Replacements in a nanobody against an Imm33 domain protein

The target is the immunity protein Imm33 domain-containing protein from Bacteroidota, possibly a single domain of it.

Target sequence: MTYKFTDPANTACFVCNHVLNKQRSISYVTHEAEDGFWQFLCGQNDHPNDEDYKVISLEQVITIDASVNDLYDMPLGIGATRNNQSGKWEPFNLN

Starting nanobody, numbered sequentially along the chain: EVQLVESGGGVVQPGGSLRLSCVASRINYRIIPAAWYRQTPGNQRDWLATILTPEFIKYADSVKGRFTVSRDNAKNTVYLQMNSLRPEDTALYYCRDLLYRYWGQGTLVTVSS

Predicted complex (target, then binder):
Amino acid sequence: MTYKFTDPANTACFVCNHVLNKQRSISYVTHEAEDGFWQFLCGQNDHPNDEDYKVISLEQVITIDASVNDLYDMPLGIGATRNNQSGKWEPFNLN
Amino acid sequence: EVQLVESGGGVVQPGGSLRLSCVASRINYRIIPAAWYRQTPGNQRDWLATILTPEFIKYADSVKGRFTVSRDNAKNTVYLQMNSLRPEDTALYYCRDLLYRYWGQGTLVTVSS
Repeated sequence: MTYKFTDPANTACFVCNHVLNKQRSISYVTHEAEDGFWQFLCGQNDHPNDEDYKVISLEQVITIDASVNDLYDMPLGIGATRNNQSGKWEPFNLN
Repeated sequence: EVQLVESGGGVVQPGGSLRLSCVASRINYRIIPAAWYRQTPGNQRDWLATILTPEFIKYADSVKGRFTVSRDNAKNTVYLQMNSLRPEDTALYYCRDLLYRYWGQGTLVTVSS
């Protein structure tokens, strides 16, 4: 398993349970400017509770879905979306 | 369209406390994760705190130990408890939704001696 990120392996990542449990692919990613954490989410807005989310390590996210390695150089303050696991990442500014 | 609405601002003496609240204009919109910012005239917004989960909260050094962020799931409300307020805390305070990245219009806090 390749780890392409230069971020520390224990970097905090905010993940929905759908991604964590491999029920949905990762389609919404952000690299947050203020403290360097990442979000890796399914992109749907059907998560009504705190219990629908977890904070896990970036290394654990790569284990769930190694295709996110394509974002290894995404800078702070940038996010990306895609339509499906094989789709291209489309970047956007977080500001 | 969703707007976040901050409230709880006001005038307080140095050393005092205020609790700010943030709710969404749509009753079913969840503010998870959330952050607080503040802005003084002529300056960019400064980040203050982020809450991802109740167990994962981060603060800017300038407010660490004085400010506490929390979320009440039953009320779908994000709070900022501000203690030991100083004149330099005078600012317009904003909450932000980090999922869809909506901003509020802000609530004014004035710390006046």

All structures and binding outcomes here come from prediction, and none has been checked by experiment.

1. Problem: How does the starting design respond to Ile32→Pro/Leu98→Phe/Tyr100→Arg, in CDR1 and CDR3? Solution: It is predicted to bind far worse, with no reliable placement on the target. Originally, Ile32 rests against the target's Asn49, Asp50 and Tyr53, the backbone of Leu98 hydrogen-bonds to target Gln39, and Tyr100 touches target Asn45. Loop flexibility, bulk and charge change together, so no single replacement can be blamed.

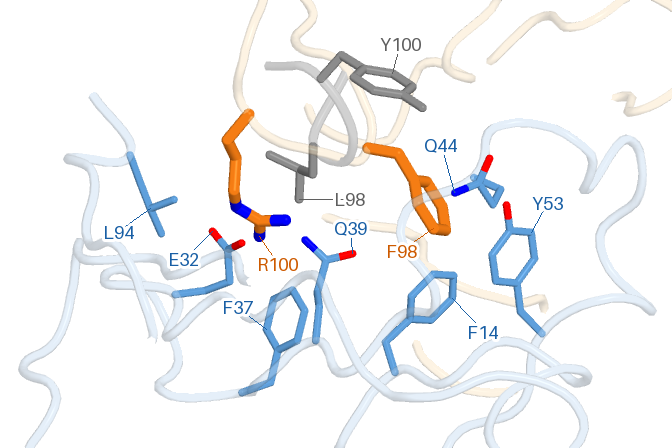
Leu98→Phe/Tyr100→Arg overlaid on the earlier pose near target Phe37, Gln39 and Gln44, with old side chains gray, new ones orange and target residues blue. Here and below, any dashes link polar atoms that lie close in one sampled model; some don't hold up in repeat predictions, and the text doesn't count them.

2. Problem: What comes of Pro33→Leu/Arg101→Lys, again in CDR1 and CDR3? Solution: The mutant comes out far behind in the prediction, and its position is uncertain. In the current lead, Pro33 meets target Phe14, while Arg101 forms a salt bridge with target Glu32, lies against target Leu94 and hydrogen-bonds to its backbone. Lysine keeps the charge but lacks arginine's broad guanidinium group, which may be needed to reach both partners.

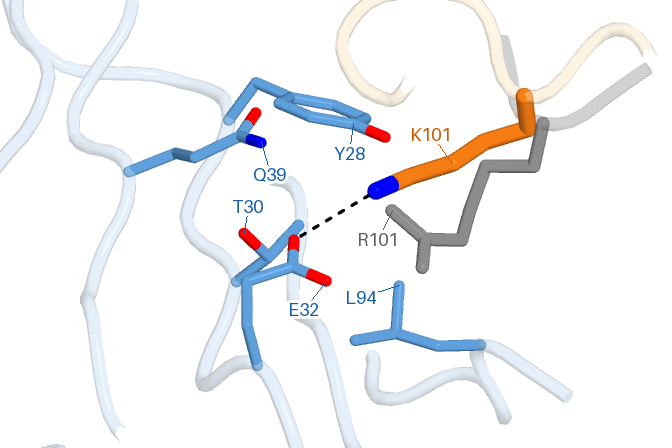
Arg101→Lys beside target Glu32 and Leu94.

3. Problem: How does Ile32→Gln/Pro33→Ser/Arg101→Lys fare? Solution: It is expected to hurt badly, and no convincing complex emerges. Polar side chains replace the nonpolar ones that lie against target Tyr53 and Phe14, which could weaken that packing. Lys101 is present again, however, so the CDR1 replacements cannot be judged separately.

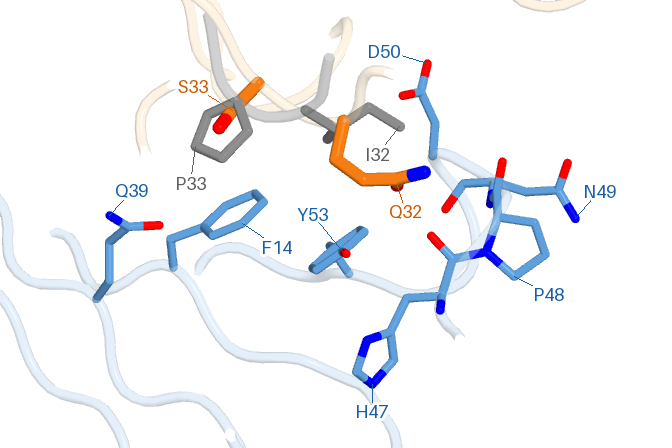
Ile32→Gln/Pro33→Ser overlaid on the earlier pose near target Phe14, Asn49, Asp50 and Tyr53.

4. Problem: What does Pro33→Tyr do by itself? Solution: The nanobody is predicted to bind much worse. Proline's compact ring sits against Phe14 on a target strand, whereas the tyrosine mutant finds no dependable pose. A large, rigid aromatic side chain may not fit there.

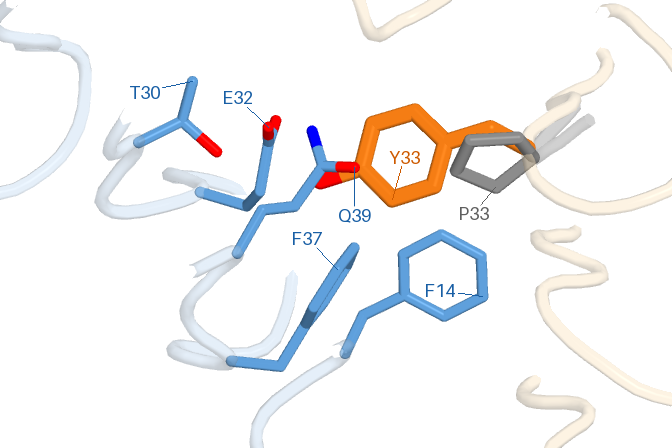
Pro33→Tyr overlaid on the earlier pose near target Phe14, Phe37 and Gln39.

5. Problem: Does Tyr100→Trp in CDR3 change the prediction? Solution: It comes out about level, and the starting design stays the current lead. Tyrosine touches target Asn45; tryptophan keeps that contact, adds a hydrogen bond to it and also reaches target Gln44. Since these additions bring no clear gain, this polar patch probably contributes little.

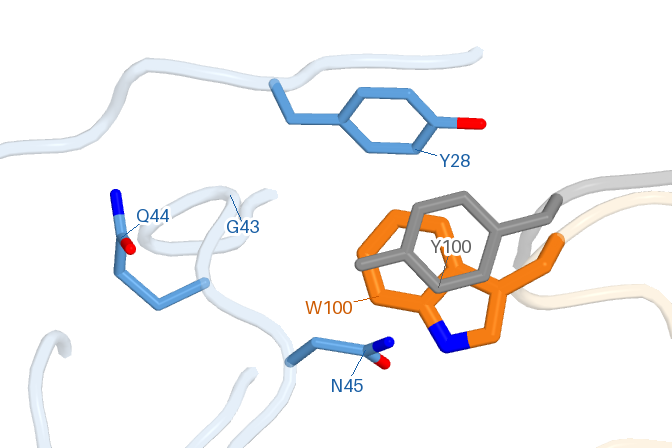
Tyr100→Trp beside target Gln44 and Asn45.

6. Problem: What is the effect of Leu52→Thr in CDR2? Solution: It is expected to hurt greatly, leaving the binding mode unresolved. Leu52 nestles among the target's Phe14, Phe37 and Val55, a hydrophobic patch on its strands. Threonine is shorter and carries a hydroxyl, so it probably covers this patch poorly.

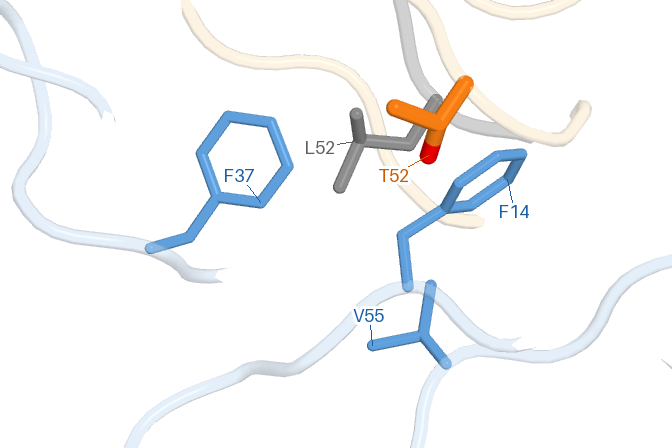
Leu52→Thr with target Phe14, Phe37 and Val55.

7. Problem: How does Pro33→Leu fare alone? Solution: It is predicted to bind better and becomes the current lead. Leucine keeps proline's contact with target Phe14 and extends to Phe37 and Gln39, plausibly filling space without tyrosine's rigid bulk. Elsewhere, binder Trp47 gains contact with target Asp35, and Leu98 with target Phe37. Binder Arg30 stops resting on target Pro48, and Arg96 and Leu99 lose hydrogen bonds to target Leu94 and Tyr28, respectively. Mutant 2 differs from this one only by Lys101, which therefore accounts for its poor prediction.

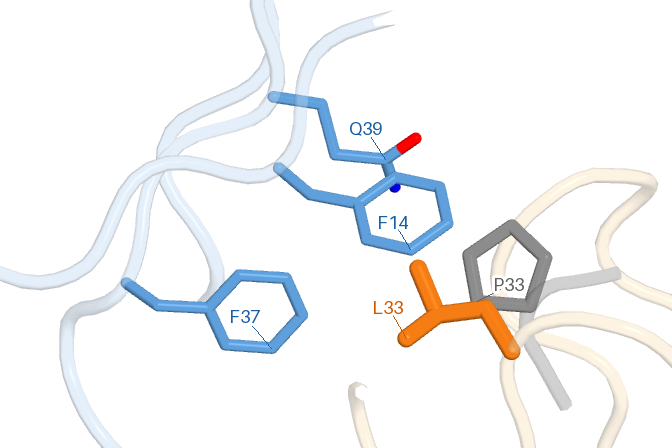
Pro33→Leu with target Phe14, Phe37 and Gln39.

8. Problem: With Leu33 in place, what follows from Leu99→Phe/Arg101→Ser in CDR3? Solution: The mutant falls far behind, with no trustworthy predicted pose. In the current lead, Leu99 leans on target Tyr53, and Arg101 joins target Glu32 and Leu94. Serine is short and uncharged, so it cannot supply the salt bridge. That is a likely cause, although the larger ring at 99 may also contribute.

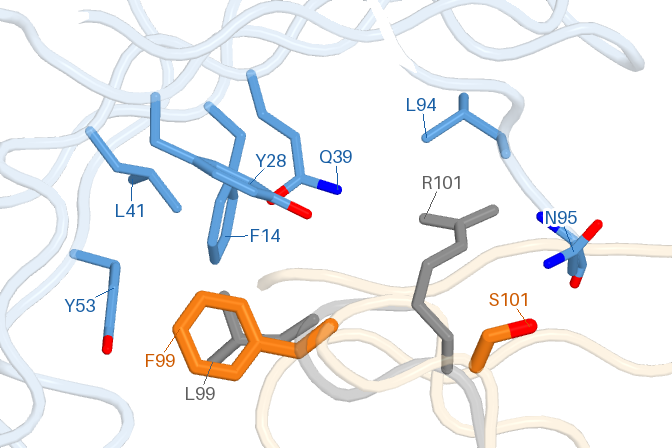
Leu99→Phe/Arg101→Ser overlaid on the earlier pose near target Tyr53 and Leu94.

9. Problem: What happens with Phe56→Tyr/Leu98→Pro, in CDR2 and CDR3? Solution: Binding is predicted to be far worse, and the nanobody cannot be placed with confidence. Phe56 covers target Ala12 and Val55, while Leu98 touches target Phe37 and makes a backbone hydrogen bond to target Gln39. Proline has no backbone NH and restricts the loop's shape, so it may disrupt that bond, though this pair does not separate the replacements.

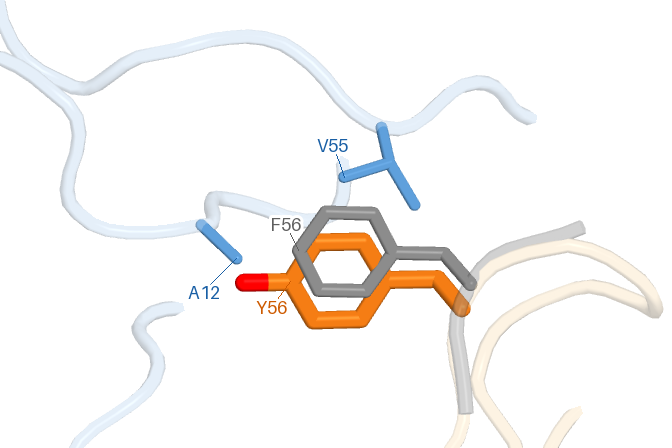
Phe56→Tyr beside target Ala12 and Val55.

10. Problem: Where does Leu98→Ile/Arg101→Met, both in CDR3, leave the design? Solution: It lands far behind the current lead in the prediction, without a settled pose. Methionine is long enough that it might still touch target Leu94, but it has no charge to offer target Glu32. Isoleucine branches close to the backbone and might disturb the hydrogen bond from position 98 to target Gln39. Either could be responsible.

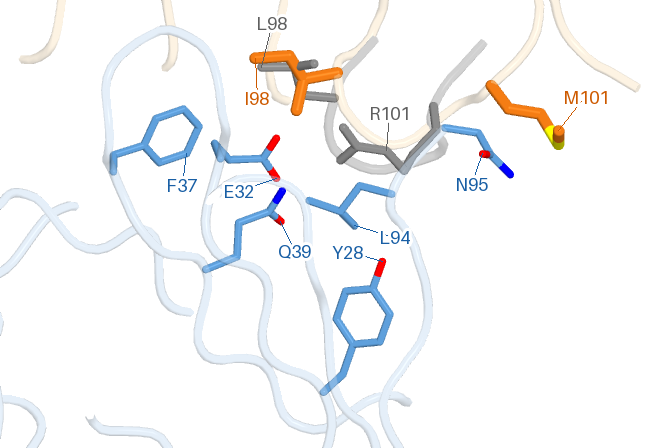
Leu98→Ile/Arg101→Met overlaid on the earlier pose near target Glu32, Phe37, Gln39 and Leu94.

11. Problem: What does Thr53→Asn in CDR2 do? Solution: It is predicted to bind much worse. Threonine only grazes target Val55, and asparagine only grazes target Asp50, so the direct contacts explain little. Binder Arg30 gains a hydrogen bond to target Asn49, but Thr50 and Leu52 both lose target Phe37, and Leu33 loses target Gln39. The replacement may shift CDR2 away from the hydrophobic patch in this particular design.

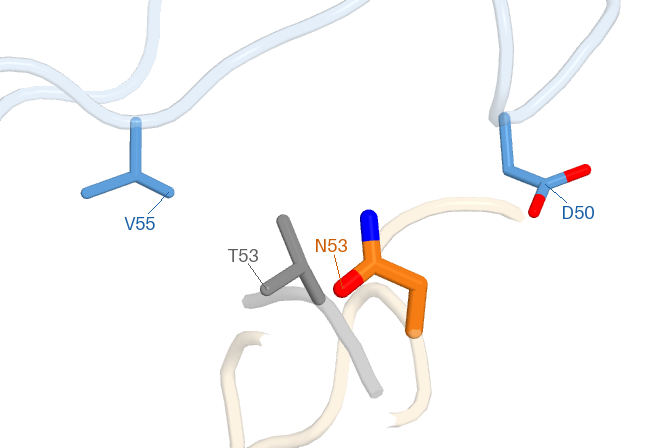
Thr53→Asn with target Asp50 and Val55.

12. Problem: How does the CDR3 pair Leu98→Lys/Tyr100→Asp compare? Solution: It comes out ahead in the prediction and becomes the current lead. Position 98 keeps its backbone hydrogen bond to target Gln39 and trades contact with Phe37 for salt bridges to the target's Glu32 and Asp35. Tyr100 was only brushing target Tyr53, and Asp100 makes no lasting contact. Binder Thr50 now meets target Asp35, and Lys58 meets target Phe37, which Leu33 leaves. A positive charge beside the acidic residues is the likeliest source of the gain, though neither replacement is tested alone.

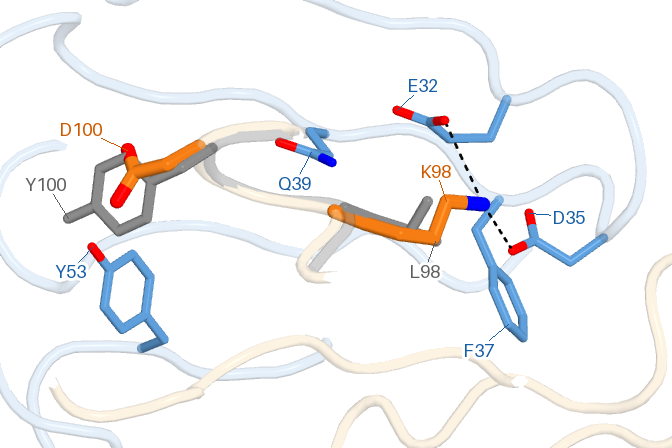
Leu98→Lys/Tyr100→Asp with target Glu32, Asp35, Gln39 and Tyr53.

13. Problem: What results from Leu33→Pro/Thr53→Asn/Asp100→Thr, one replacement in each CDR? Solution: The combination is expected to help, and it takes over as the current lead. The restored Pro33 keeps target Phe14 but gives up Gln39. Asn53 skims target Val55 as threonine did, Thr100 stays clear of the target like aspartate, and binder Ile32 loses target Pro48. These contacts do not explain the gain. Asn53 hurts in mutant 11 yet is accommodated here, so its effect seems to depend on the surrounding sequence.

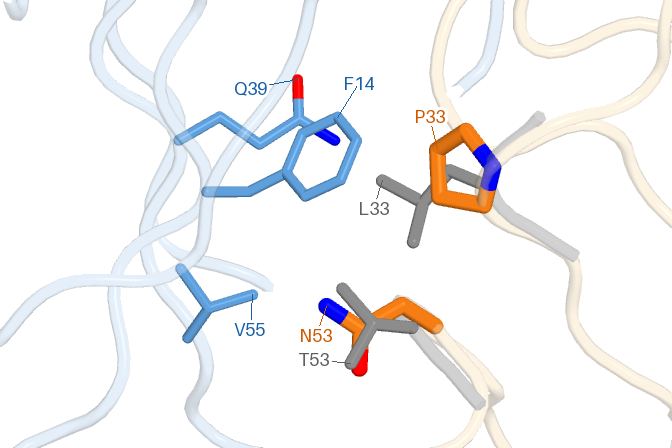
Leu33→Pro/Thr53→Asn with target Phe14, Gln39 and Val55.

14. Problem: What do the longer side chains of Ile32→Lys/Pro33→Met/Leu52→Met bring to CDR1 and CDR2? Solution: The mutant is predicted to bind worse. Lys32 keeps target Tyr53, reaches Phe14 and hydrogen-bonds to the backbones of Asn49 and Glu51, but no longer rests on Asp50. Met33 adds target Phe37 and Gln39, Met52 adds target Ala12, and binder Asn28 and Arg30 bond to target Asn49. However, framework Arg71 loses its salt bridge to target Asp50, Asn73 loses its hydrogen bond to the same residue, and Leu99 leaves target Phe14. Releasing Asp50 may cost more than the new contacts return.

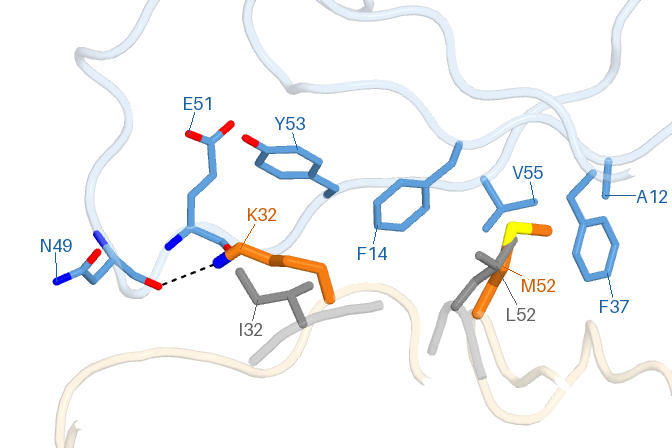
Ile32→Lys/Leu52→Met with target Ala12, Phe14, Asn49, Glu51 and Tyr53.

15. Problem: How does Lys98→Arg in CDR3 affect predicted binding? Solution: It is expected to hurt. Arginine keeps the salt bridges to target Glu32 and Asp35, but the hydrogen bond to target Gln39 no longer comes from the binder's backbone. Framework Tyr37 also loses its hydrogen bond to target Glu34. The bulkier charged group may unsettle these neighbouring interactions, so charge alone appears insufficient.

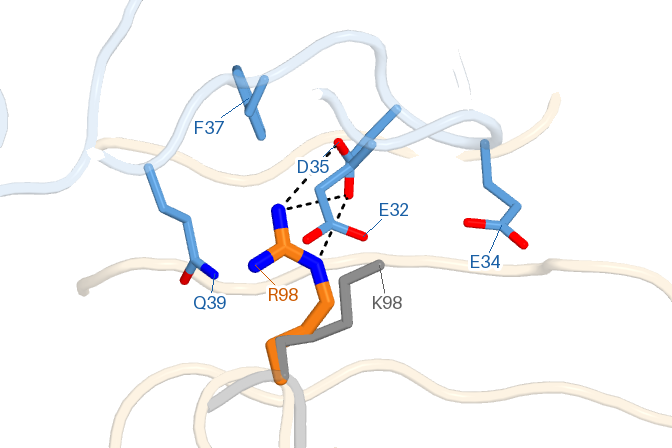
Lys98→Arg with target Glu32, Glu34, Asp35 and Gln39.

16. Problem: What about Ile32→Arg/Thr50→Pro/Leu99→Tyr, spread across the CDRs? Solution: It comes out far behind in the prediction, with no credible docked arrangement. In the current lead, Ile32 and Leu99 both touch target Tyr53, and Thr50 hydrogen-bonds to target Asp35 while lying against Phe37. Proline removes that hydroxyl and may distort the start of CDR2, while arginine and tyrosine could crowd Tyr53. Their shares of the loss are unknown.

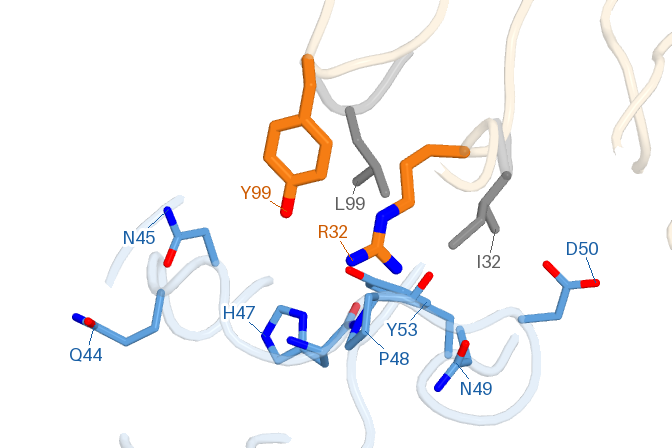
Ile32→Arg/Leu99→Tyr overlaid on the earlier pose near target Asn49, Asp50 and Tyr53.

17. Problem: What is the outcome of Arg101→His in CDR3? Solution: The nanobody is predicted to bind worse. Histidine touches target Glu32 and hydrogen-bonds to it, but the salt bridge is gone, as are the packing and hydrogen bond with target Leu94. Shorter and mostly neutral, it seems to do only part of arginine's job.

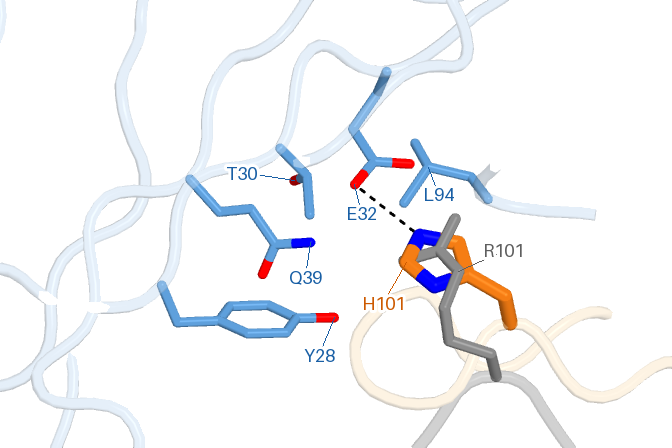
Arg101→His with target Glu32 and Leu94.

18. Problem: What does Phe56→Tyr do on its own? Solution: Predicted binding is essentially unchanged, and the current lead stays. Either ring covers target Ala12 and Val55, and the hydroxyl adds no new contact. This points to Pro98 as the trouble in mutant 9, although the background differs.

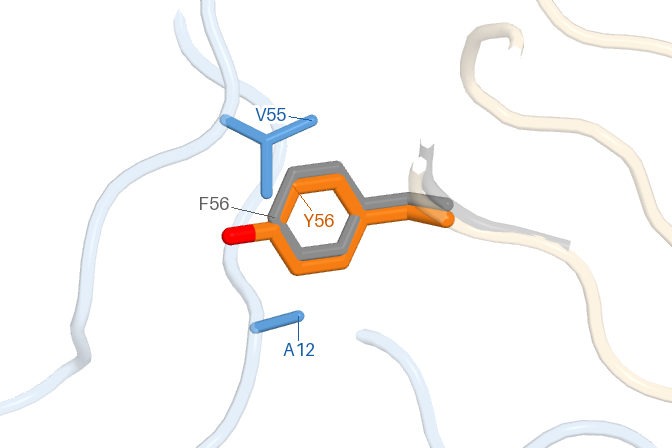
Phe56→Tyr with target Ala12 and Val55.

Mutant 13 is the best design overall. It carries Thr53→Asn/Leu98→Lys/Tyr100→Thr relative to the start and is predicted to bind far better, with a confidently modelled interface.

Final sequence: EVQLVESGGGVVQPGGSLRLSCVASRINYRIIPAAWYRQTPGNQRDWLATILNPEFIKYADSVKGRFTVSRDNAKNTVYLQMNSLRPEDTALYYCRDKLTRYWGQGTLVTVSS

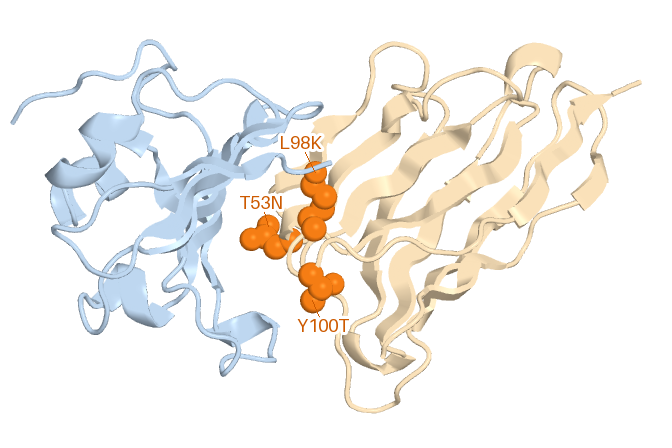
The final complex, with the target pale blue, the binder pale orange and side chains that differ from the start as orange spheres.

For this target, the predictions favor nonpolar side chains over its Phe14, Phe37, Val55 and Ala12. That means leucine at binder position 52, phenylalanine or tyrosine at 56, and proline or leucine at 33, depending on the background. Binder Ile32 and Leu99 cover target Tyr53; every mutant replacing them falls behind, though always with other replacements present.

The predictions also favor particular positive residues facing the target's acidic loop and strand. Binder Lys98 pairs with Glu32 and Asp35 while its backbone holds Gln39, and Arg101 links Glu32 to Leu94. Around them, the favored design keeps binder Tyr37 on target Glu34, Thr50 and Lys58 on Asp35, Arg96 on the backbone of Leu94 and Asn95, and Arg71 and Asn73 on Asp50. Position 100 appears to need no target contact, and position 53 is sensitive to context despite little direct contact.

The predictions argue against tyrosine at 33, threonine at 52, arginine and probably proline at 98, and any of the tested substitutes for Arg101, even lysine. Added contacts alone do not earn a better prediction, especially when existing salt bridges or hydrogen bonds are lost.